Substitutions in a nanobody against a Novosphingobium AMIN domain-containing protein

The target is an AMIN domain-containing protein from Novosphingobium sp.

Target sequence, possibly a single domain: MIFTTALALSSMQVQASAPHADFADQVSGQYRGDVISDSRGSSRSDVLVNVVKAGPNIVKIDASYARIPARTFKLERILATIQNSGGQDLFLYDMNKSPASLTLTIDEVSWSGVRTGASTP

Starting nanobody, numbered sequentially along the chain: EVQLVESGGGLVQTGDSLRLSCAASGSISSDDPMAWFRQAPGKQRELVARVLDDDVIYYADFAKVRFTISRDTAKQTVYLQMSSLRPEDTAVYYCAVWTPRRAYWGQGTQVTVSS

The predicted pose of the binder on its target:
Amino acid sequence: MIFTTALALSSMQVQASAPHADFADQVSGQYRGDVISDSRGSSRSDVLVNVVKAGPNIVKIDASYARIPARTFKLERILATIQNSGGQDLFLYDMNKSPASLTLTIDEVSWSGVRTGASTP
Amino acid sequence: EVQLVESGGGLVQTGDSLRLSCAASGSISSDDPMAWFRQAPGKQRELVARVLDDDVIYYADFAKVRFTISRDTAKQTVYLQMSSLRPEDTAVYYCAVWTPRRAYWGQGTQVTVSS
Repeated sequence: MIFTTALALSSMQVQASAPHADFADQVSGQYRGDVISDSRGSSRSDVLVNVVKAGPNIVKIDASYARIPARTFKLERILATIQNSGGQDLFLYDMNKSPASLTLTIDEVSWSGVRTGASTP
Repeated sequence: EVQLVESGGGLVQTGDSLRLSCAASGSISSDDPMAWFRQAPGKQRELVARVLDDDVIYYADFAKVRFTISRDTAKQTVYLQMSSLRPEDTAVYYCAVWTPRRAYWGQGTQVTVSS
């Protein structure tokens, strides 16, 4: 019965000293996946996407396929997903899947993949 | 090909409620996220809410208390229930879906809230 306090999570002392996880740190890394479709063509396999921290809860992506332009995303966590909080593109990291998957929809290109090297080097 | 058709907009008074609907024609999956955006005159389009499934929902700060997004997967339809409407909610409301092929957008439905 820890706590109760655990909720309140408690009291001041816990909250004041606990570090926060940065969502950019959690999703950063290299991903391998496929372009599922784009407006001008069919699927394309074996496309790499690098997700790089660009600030607190902010990442920039960079892909090996020219029709996926570089983009920056501000991130929020919703249950077992980490997703972009604004803009018309989609960054969706889904931890309900095993392995966790990343889906990007940027302009008219949709890509999906998983991390190539496991979570952390 | 997917087409999205919004409906339910109109002229209402401050404090009223309004329910927007967006029906998709064509094939979408229950796993395809759907969303509402809005755009007031002279402003950028902004995300109101996005639903991935019944429990995984993002709301913009201005929407968290007064708006509810929901989805009827069998009808391929997403709803936006808006309550306690204010003049600043006046905008064109757009529906979107992100499918594995691409994002699709509706043509929008006008909501006007008079004081």

All structures and effects on binding described here are computed estimates, untested by experiment.

Step 1. What do W98L and R101D do together in the nanobody's CDR3? W98 hydrogen-bonds to the backbone of target Q88 and rests against target L90 and T105, while R101 touches target S37.

Prediction: A large loss, with no reliable placement on the target. Shrinking the aromatic side chain could be responsible, as could bringing a negative charge near target D38. The starting sequence remains the working design.

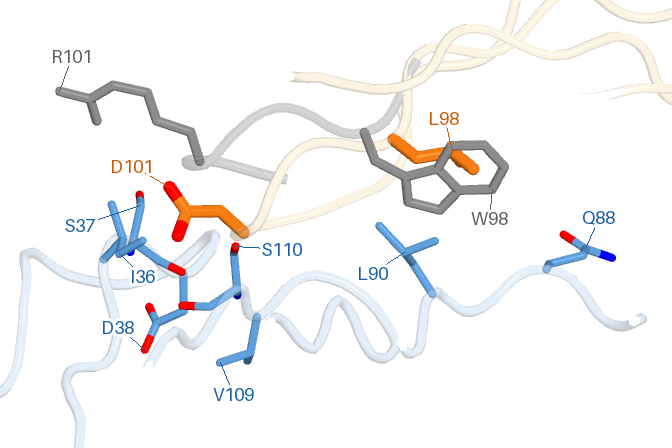
W98L and R101D overlaid on the earlier pose near target S37, Q88 and L90, with old side chains gray, new ones orange and target residues blue. These views use one predicted model apiece and draw its polar contacts as dashes; only those that persist from model to model count as bonds in the text.

Step 2. In CDR2, L52 lies against target L92. How does L52K fare?

Prediction: The substitution is very harmful, and the model finds no convincing complex. Lysine probably puts a charge where two leucines made a hydrophobic contact. L52 stays.

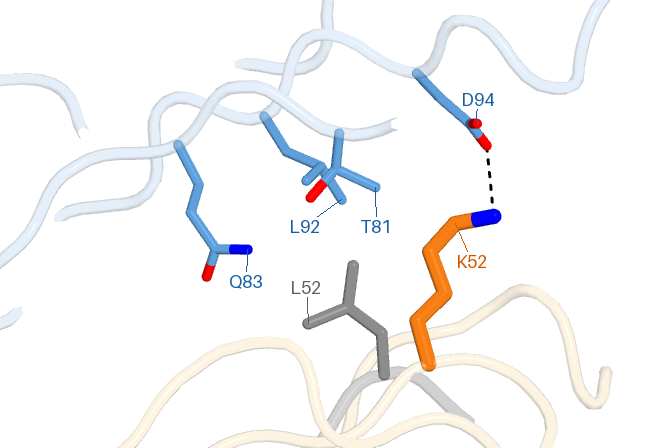
L52K with target T81, Q83, L92 and D94.

Step 3. What follows from V56I and I57T in CDR2? V56 sits against target I78 and T81, and I57 only grazes that same I78.

Prediction: The pair brings a large loss and is dropped. The binding pose becomes uncertain. Isoleucine may crowd position 56, or threonine may alter the support for the loop, but the contacts do not explain so large an effect.

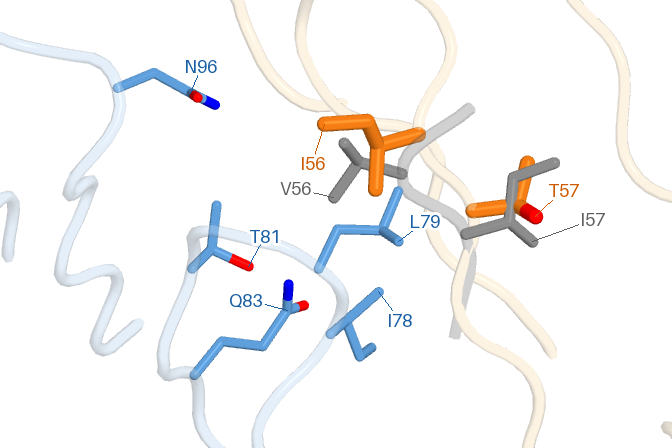
V56I and I57T near target I78, L79 and T81.

Step 4. In CDR2, R50 hydrogen-bonds to target Q83 and the N84 backbone and touches target L90. Y58 contacts target I78 and S85 and hydrogen-bonds to the latter's backbone. What happens with R50Y and Y58F?

Prediction: A large loss, leaving no dependable pose. Tyrosine lacks arginine's array of hydrogen-bond donors and phenylalanine lacks a hydroxyl, so bonds along target residues 83 to 85 are probably lost. Neither substitution is kept.

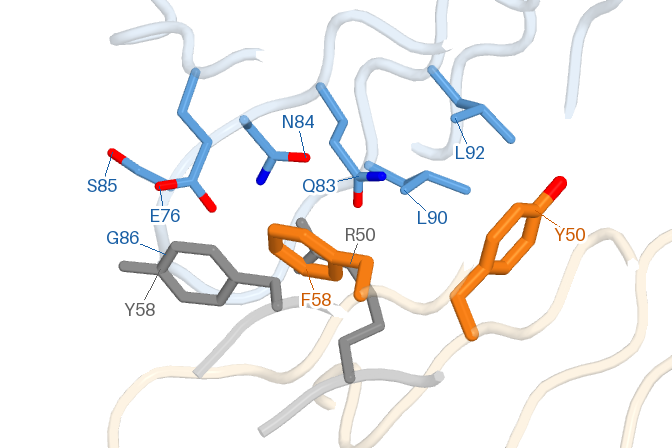
R50Y and Y58F beside target Q83, N84, S85 and L90.

Step 5. What is the effect of P100L and R102L in CDR3? The backbone of P100 hydrogen-bonds to target S110, and R102 forms a salt bridge with target E108.

Prediction: The two leucines are very harmful together and are discarded. L100 only brushes target I36 and S110, while L102 touches target E108 but cannot pair with its charge. Losing both polar links is the likely cost.

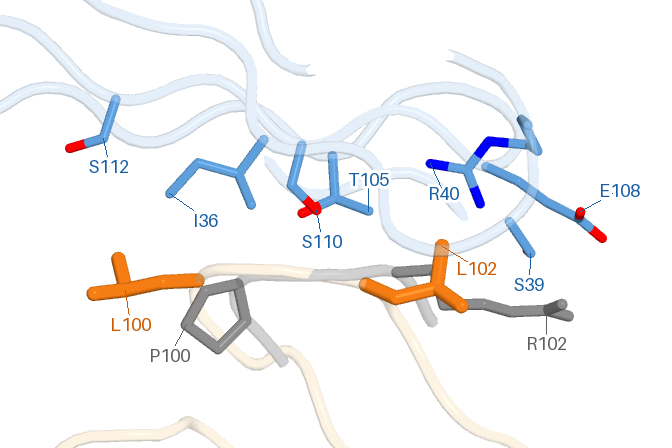
P100L and R102L with target I36, E108 and S110.

Step 6. D55 in CDR2 makes marginal contact with target L79, and R101 in CDR3 leans on target S37. How do D55A and R101K compare?

Prediction: The pair is harmless, with no clear gain, so the working design is unchanged. A55 still just reaches target L79, and the K101 backbone hydrogen-bonds to target S110. Position 55 seems peripheral, and lysine may serve at 101 because it is also long and positive.

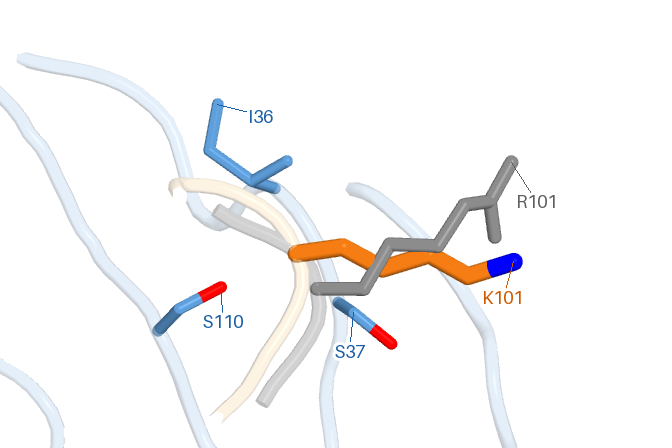
R101K near target I36, S37 and S110.

Step 7. What does P100A do alone, at the CDR3 proline whose backbone hydrogen-bonds to target S110?

Prediction: The substitution is helpful and enters the working design. A100 keeps the backbone bond, and framework residue F37 gains a contact with target G87. Removing the proline ring without adding bulk may let the loop settle more comfortably.

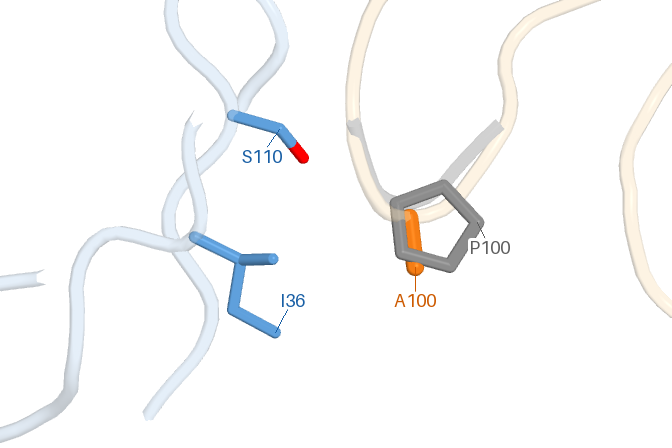
P100A with target I36 and S110.

Step 8. What if CDR2 takes R50N and Y58G? R50 bonds to target Q83 and N84 and lies against target L90, while Y58 engages target I78 and S85.

Prediction: A large loss, and no trustworthy complex emerges. Asparagine is probably too short to reach arginine's partners, and glycine offers nothing in place of the aromatic ring. Both original residues stay.

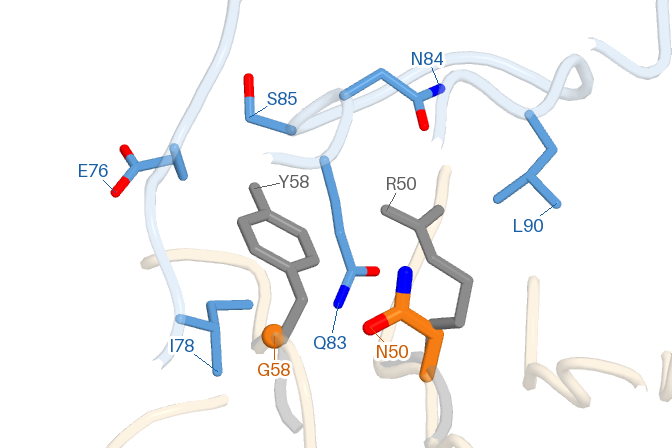
R50N and Y58G overlaid on the earlier pose, with target I78, Q83, N84 and S85.

Step 9. In the working design, R102 of CDR3 now lies against target D38 and E108 and forms salt bridges with both. What comes of R102H?

Prediction: This single substitution is very harmful and leaves the nanobody without a well-defined position. Histidine is shorter and mostly uncharged at neutral pH, so it is unlikely to bridge the two carboxylates. This fits the loss with leucine in step 5, and R102 is retained.

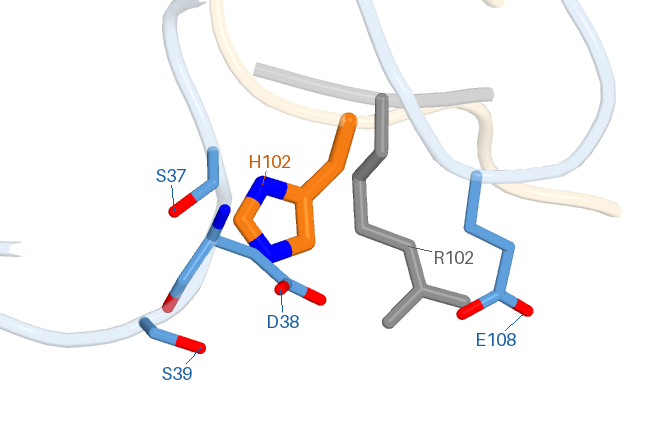
R102H overlaid on the earlier pose near target D38 and E108.

Step 10. How do V56L in CDR2 and A100Y in CDR3 perform? V56 touches target I78, and A100 bonds through its backbone to target S110.

Prediction: Together they cause a large loss, with no credible pose, and are set aside. Both bulky residues tried at 100 have come with losses, which suggests limited room, although each was paired with another substitution.

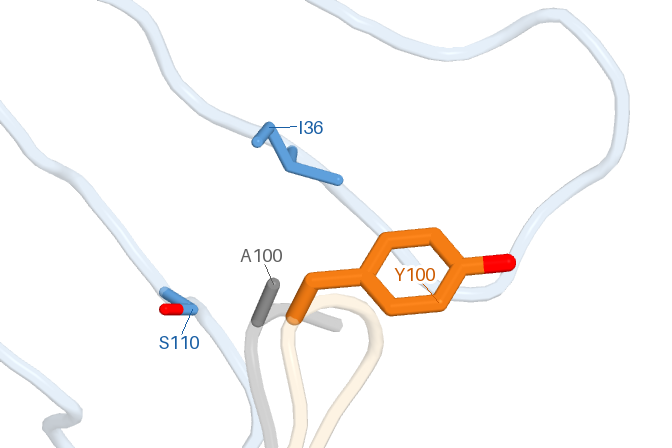
A100Y overlaid on the earlier pose beside target I36 and S110.

Step 11. V56 in CDR2 rests on target I78, while A103 in CDR3 hardly reaches target T105. What results from V56N and A103R?

Prediction: A gain, and both join the working design. N56 keeps the contact with target I78 and adds hydrogen bonds to its backbone and to target T81 and Q83. R103 lies along target Q88, bonds to its backbone and forms a salt bridge with target D89. Each appears to satisfy polar groups that the old nonpolar side chain could not, so the credit cannot be assigned to just one.

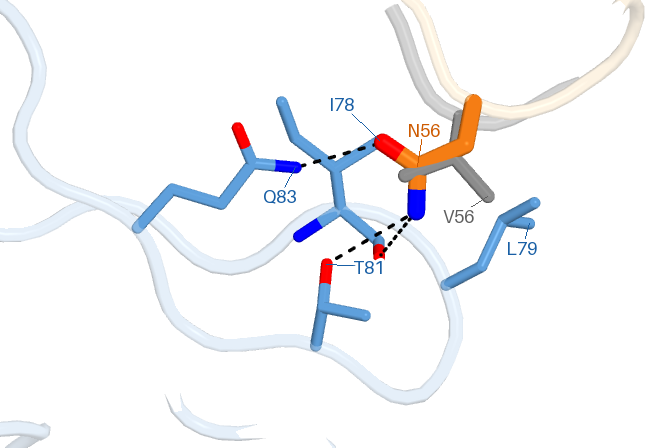
V56N among target I78, T81 and Q83.

Step 12. What about N56Y and R103I at those same positions? N56 hydrogen-bonds to target I78, T81 and Q83, and R103 holds target Q88 and D89.

Prediction: The combination is very harmful and is not adopted. Y56 spreads over target residues I78 to T81 and hydrogen-bonds to target N96, while I103 merely skims target Q88, T105 and E108. The broader contact at 56 apparently cannot repay the lost hydrogen bonds and salt bridge.

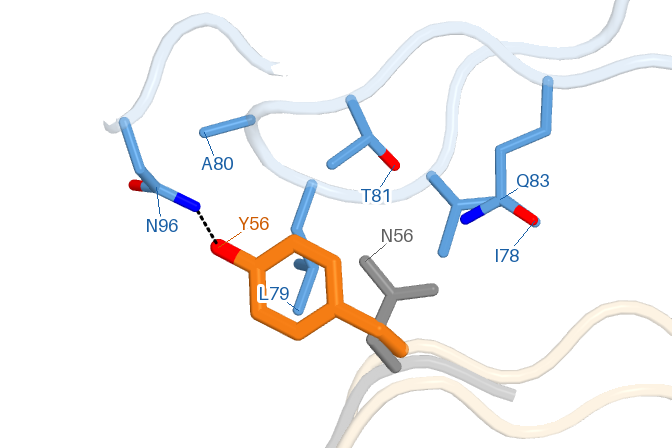
N56Y with target I78, L79, A80, T81 and N96.

Step 13. In CDR3, W98 covers target L90 and T105, R103 pairs with target D89, and both bond to the backbone of target Q88. Where do W98S and R103Y lead?

Prediction: To a large loss, with the docking left unresolved. Serine probably leaves target L90 uncovered, and tyrosine cannot form the salt bridge; either could matter. The working design stands.

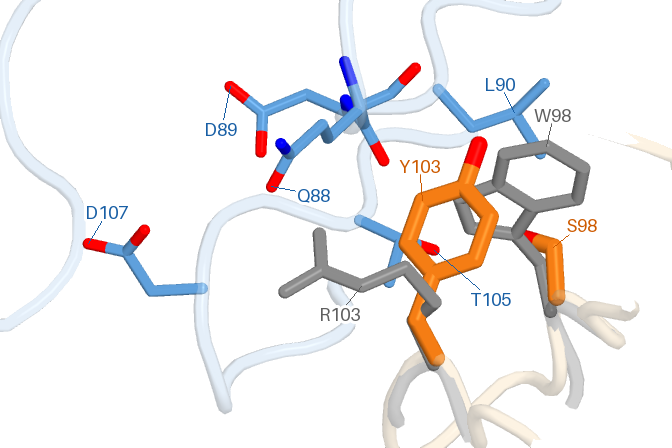
W98S and R103Y overlaid on the earlier pose, with target Q88, D89, L90 and T105.

Step 14. How does the design respond to R50K in CDR2 and R101Q in CDR3? R50 engages target Q83, N84 and L90, and R101 now both touches and hydrogen-bonds to target S37.

Prediction: The pair is very harmful, giving no reliable binding arrangement, so both arginines remain. Lysine keeps the charge at 50 but lacks the flat guanidinium group, while glutamine removes the charge at 101. This step cannot separate the two effects.

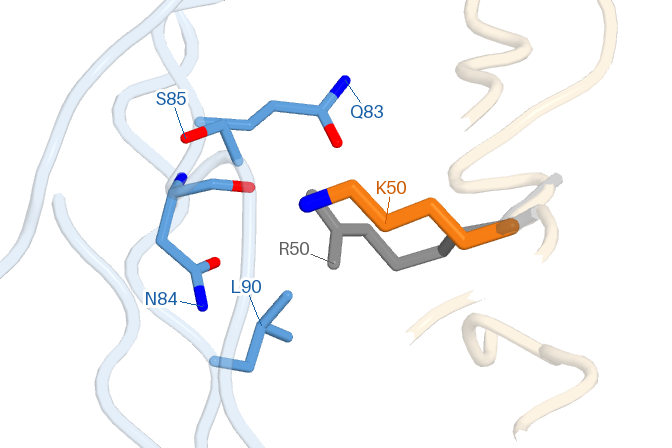
R50K overlaid on the earlier pose near target Q83, N84 and L90.

Step 15. D31 in CDR1 has no consistent contact with the target. W98 in CDR3 bonds to the backbone of target Q88 and lies on target L90 and T105. What do D31S and W98Y bring?

Prediction: A gain, and both are carried forward. Y98 preserves tryptophan's contacts, and S31 still has no regular partner. Elsewhere, the nanobody's T99 gains a backbone hydrogen bond to target S110, its R101 gains contacts with target I36 and D38, and its Y58 loses one with target E76. The smaller ring may let CDR3 fit better, although an indirect contribution from D31S cannot be excluded.

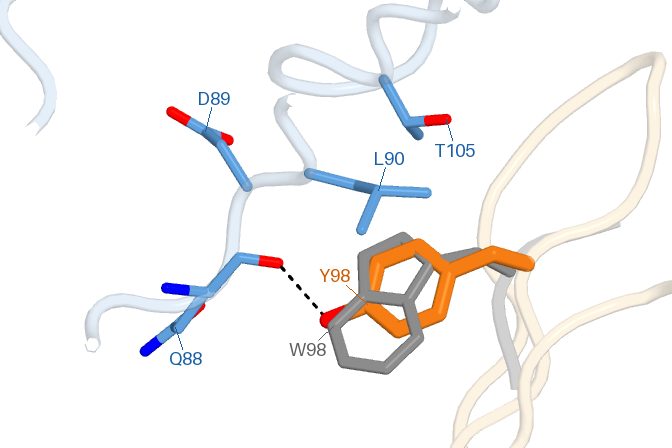
W98Y beside target Q88, L90 and T105.

Step 16. What does R50K do by itself? In CDR2, R50 still hydrogen-bonds to target Q83 and the N84 backbone and rests on target L90.

Prediction: A large loss, with no convincing fit to the target, and the substitution is rejected. Positive charge alone appears insufficient here. Arginine's guanidinium can donate hydrogen bonds in several directions while presenting a flat face, which lysine probably cannot imitate.

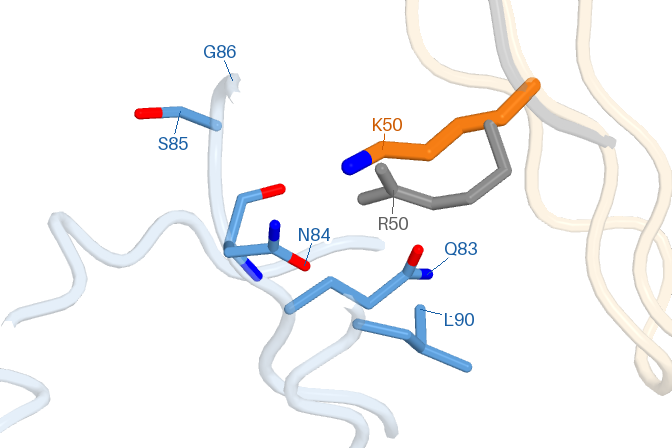
R50K overlaid on the earlier pose, with target Q83, N84, S85 and L90.

Step 17. How do R50S and Y58D work out in CDR2? R50 contacts target Q83, N84 and L90, while Y58 lies against target I78 and S85 and bonds to the S85 backbone.

Prediction: They are very harmful as a pair, and the model cannot settle on a complex. Both new side chains are polar, but they are probably too short to replace the old bonds and packing. Neither is taken up.

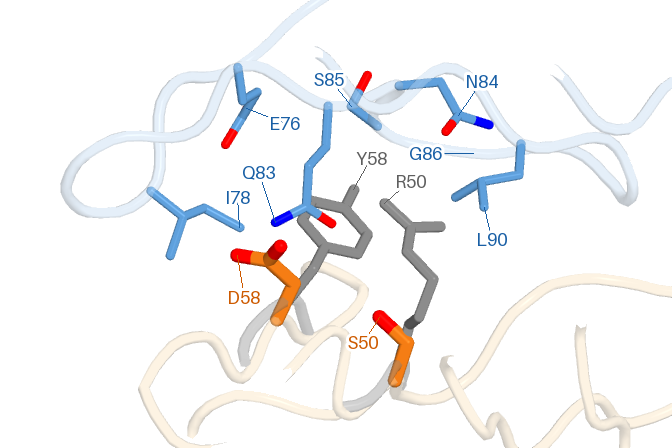
R50S and Y58D overlaid on the earlier pose near target I78, Q83, N84 and S85.

Step 18. What is the outcome of R50T, replacing the CDR2 arginine that bonds to target Q83 and N84 and touches target L90?

Prediction: A large loss, with no dependable placement, so R50 stays. Threonine's short, branched side chain presumably cannot span these partners.

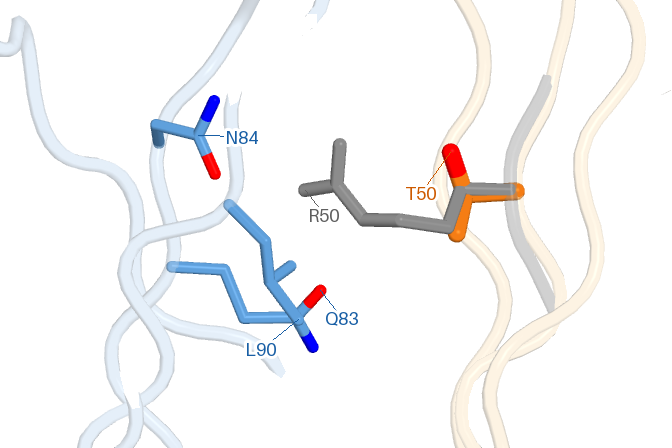
R50T overlaid on the earlier pose beside target Q83, N84 and L90.

The best design overall is the working design from step 15, carrying D31S, V56N, W98Y, P100A and A103R. It shows a large predicted gain over the start, and its interface is modeled with confidence.

Final nanobody: EVQLVESGGGLVQTGDSLRLSCAASGSISSSDPMAWFRQAPGKQRELVARVLDDDNIYYADFAKVRFTISRDTAKQTVYLQMSSLRPEDTAVYYCAVYTARRRYWGQGTQVTVSS

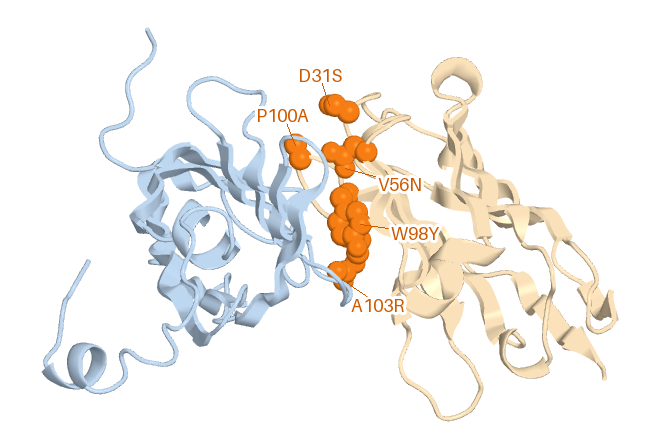
The whole final complex, with the target pale blue, the nanobody pale orange and side chains that differ from the start as orange spheres.

Against this target, the predictions favor a CDR2 that combines hydrogen bonds with hydrophobic contact. That means arginine at 50 for target Q83 and N84, leucine at 52 against target L92, and asparagine at 56 for target I78, T81 and Q83. Tyrosine at 58 serves target I78 and S85, although neither 56 nor 58 was changed alone.

In CDR3, they favor an aromatic residue that can donate a hydrogen bond at 98, over target L90 and T105, and a small alanine at 100, with the loop's backbone bonded to target S110. Arginine suits 102, although its salt bridges are not among the final model's contacts, and arginine at 103 pairs with target D89. Position 101 appears to accept arginine or lysine. Framework residues F37 and W105, never varied, rest against target Q88.

The clearest things to avoid, each predicted to be very harmful alone, are replacing R50 even with lysine, putting lysine at 52, and exchanging R102 for histidine. Paired substitutions also suggest avoiding bulk at 100, larger hydrophobic residues at 56, nonaromatic residues at 98 and loss of the positive charge at 101 or 103.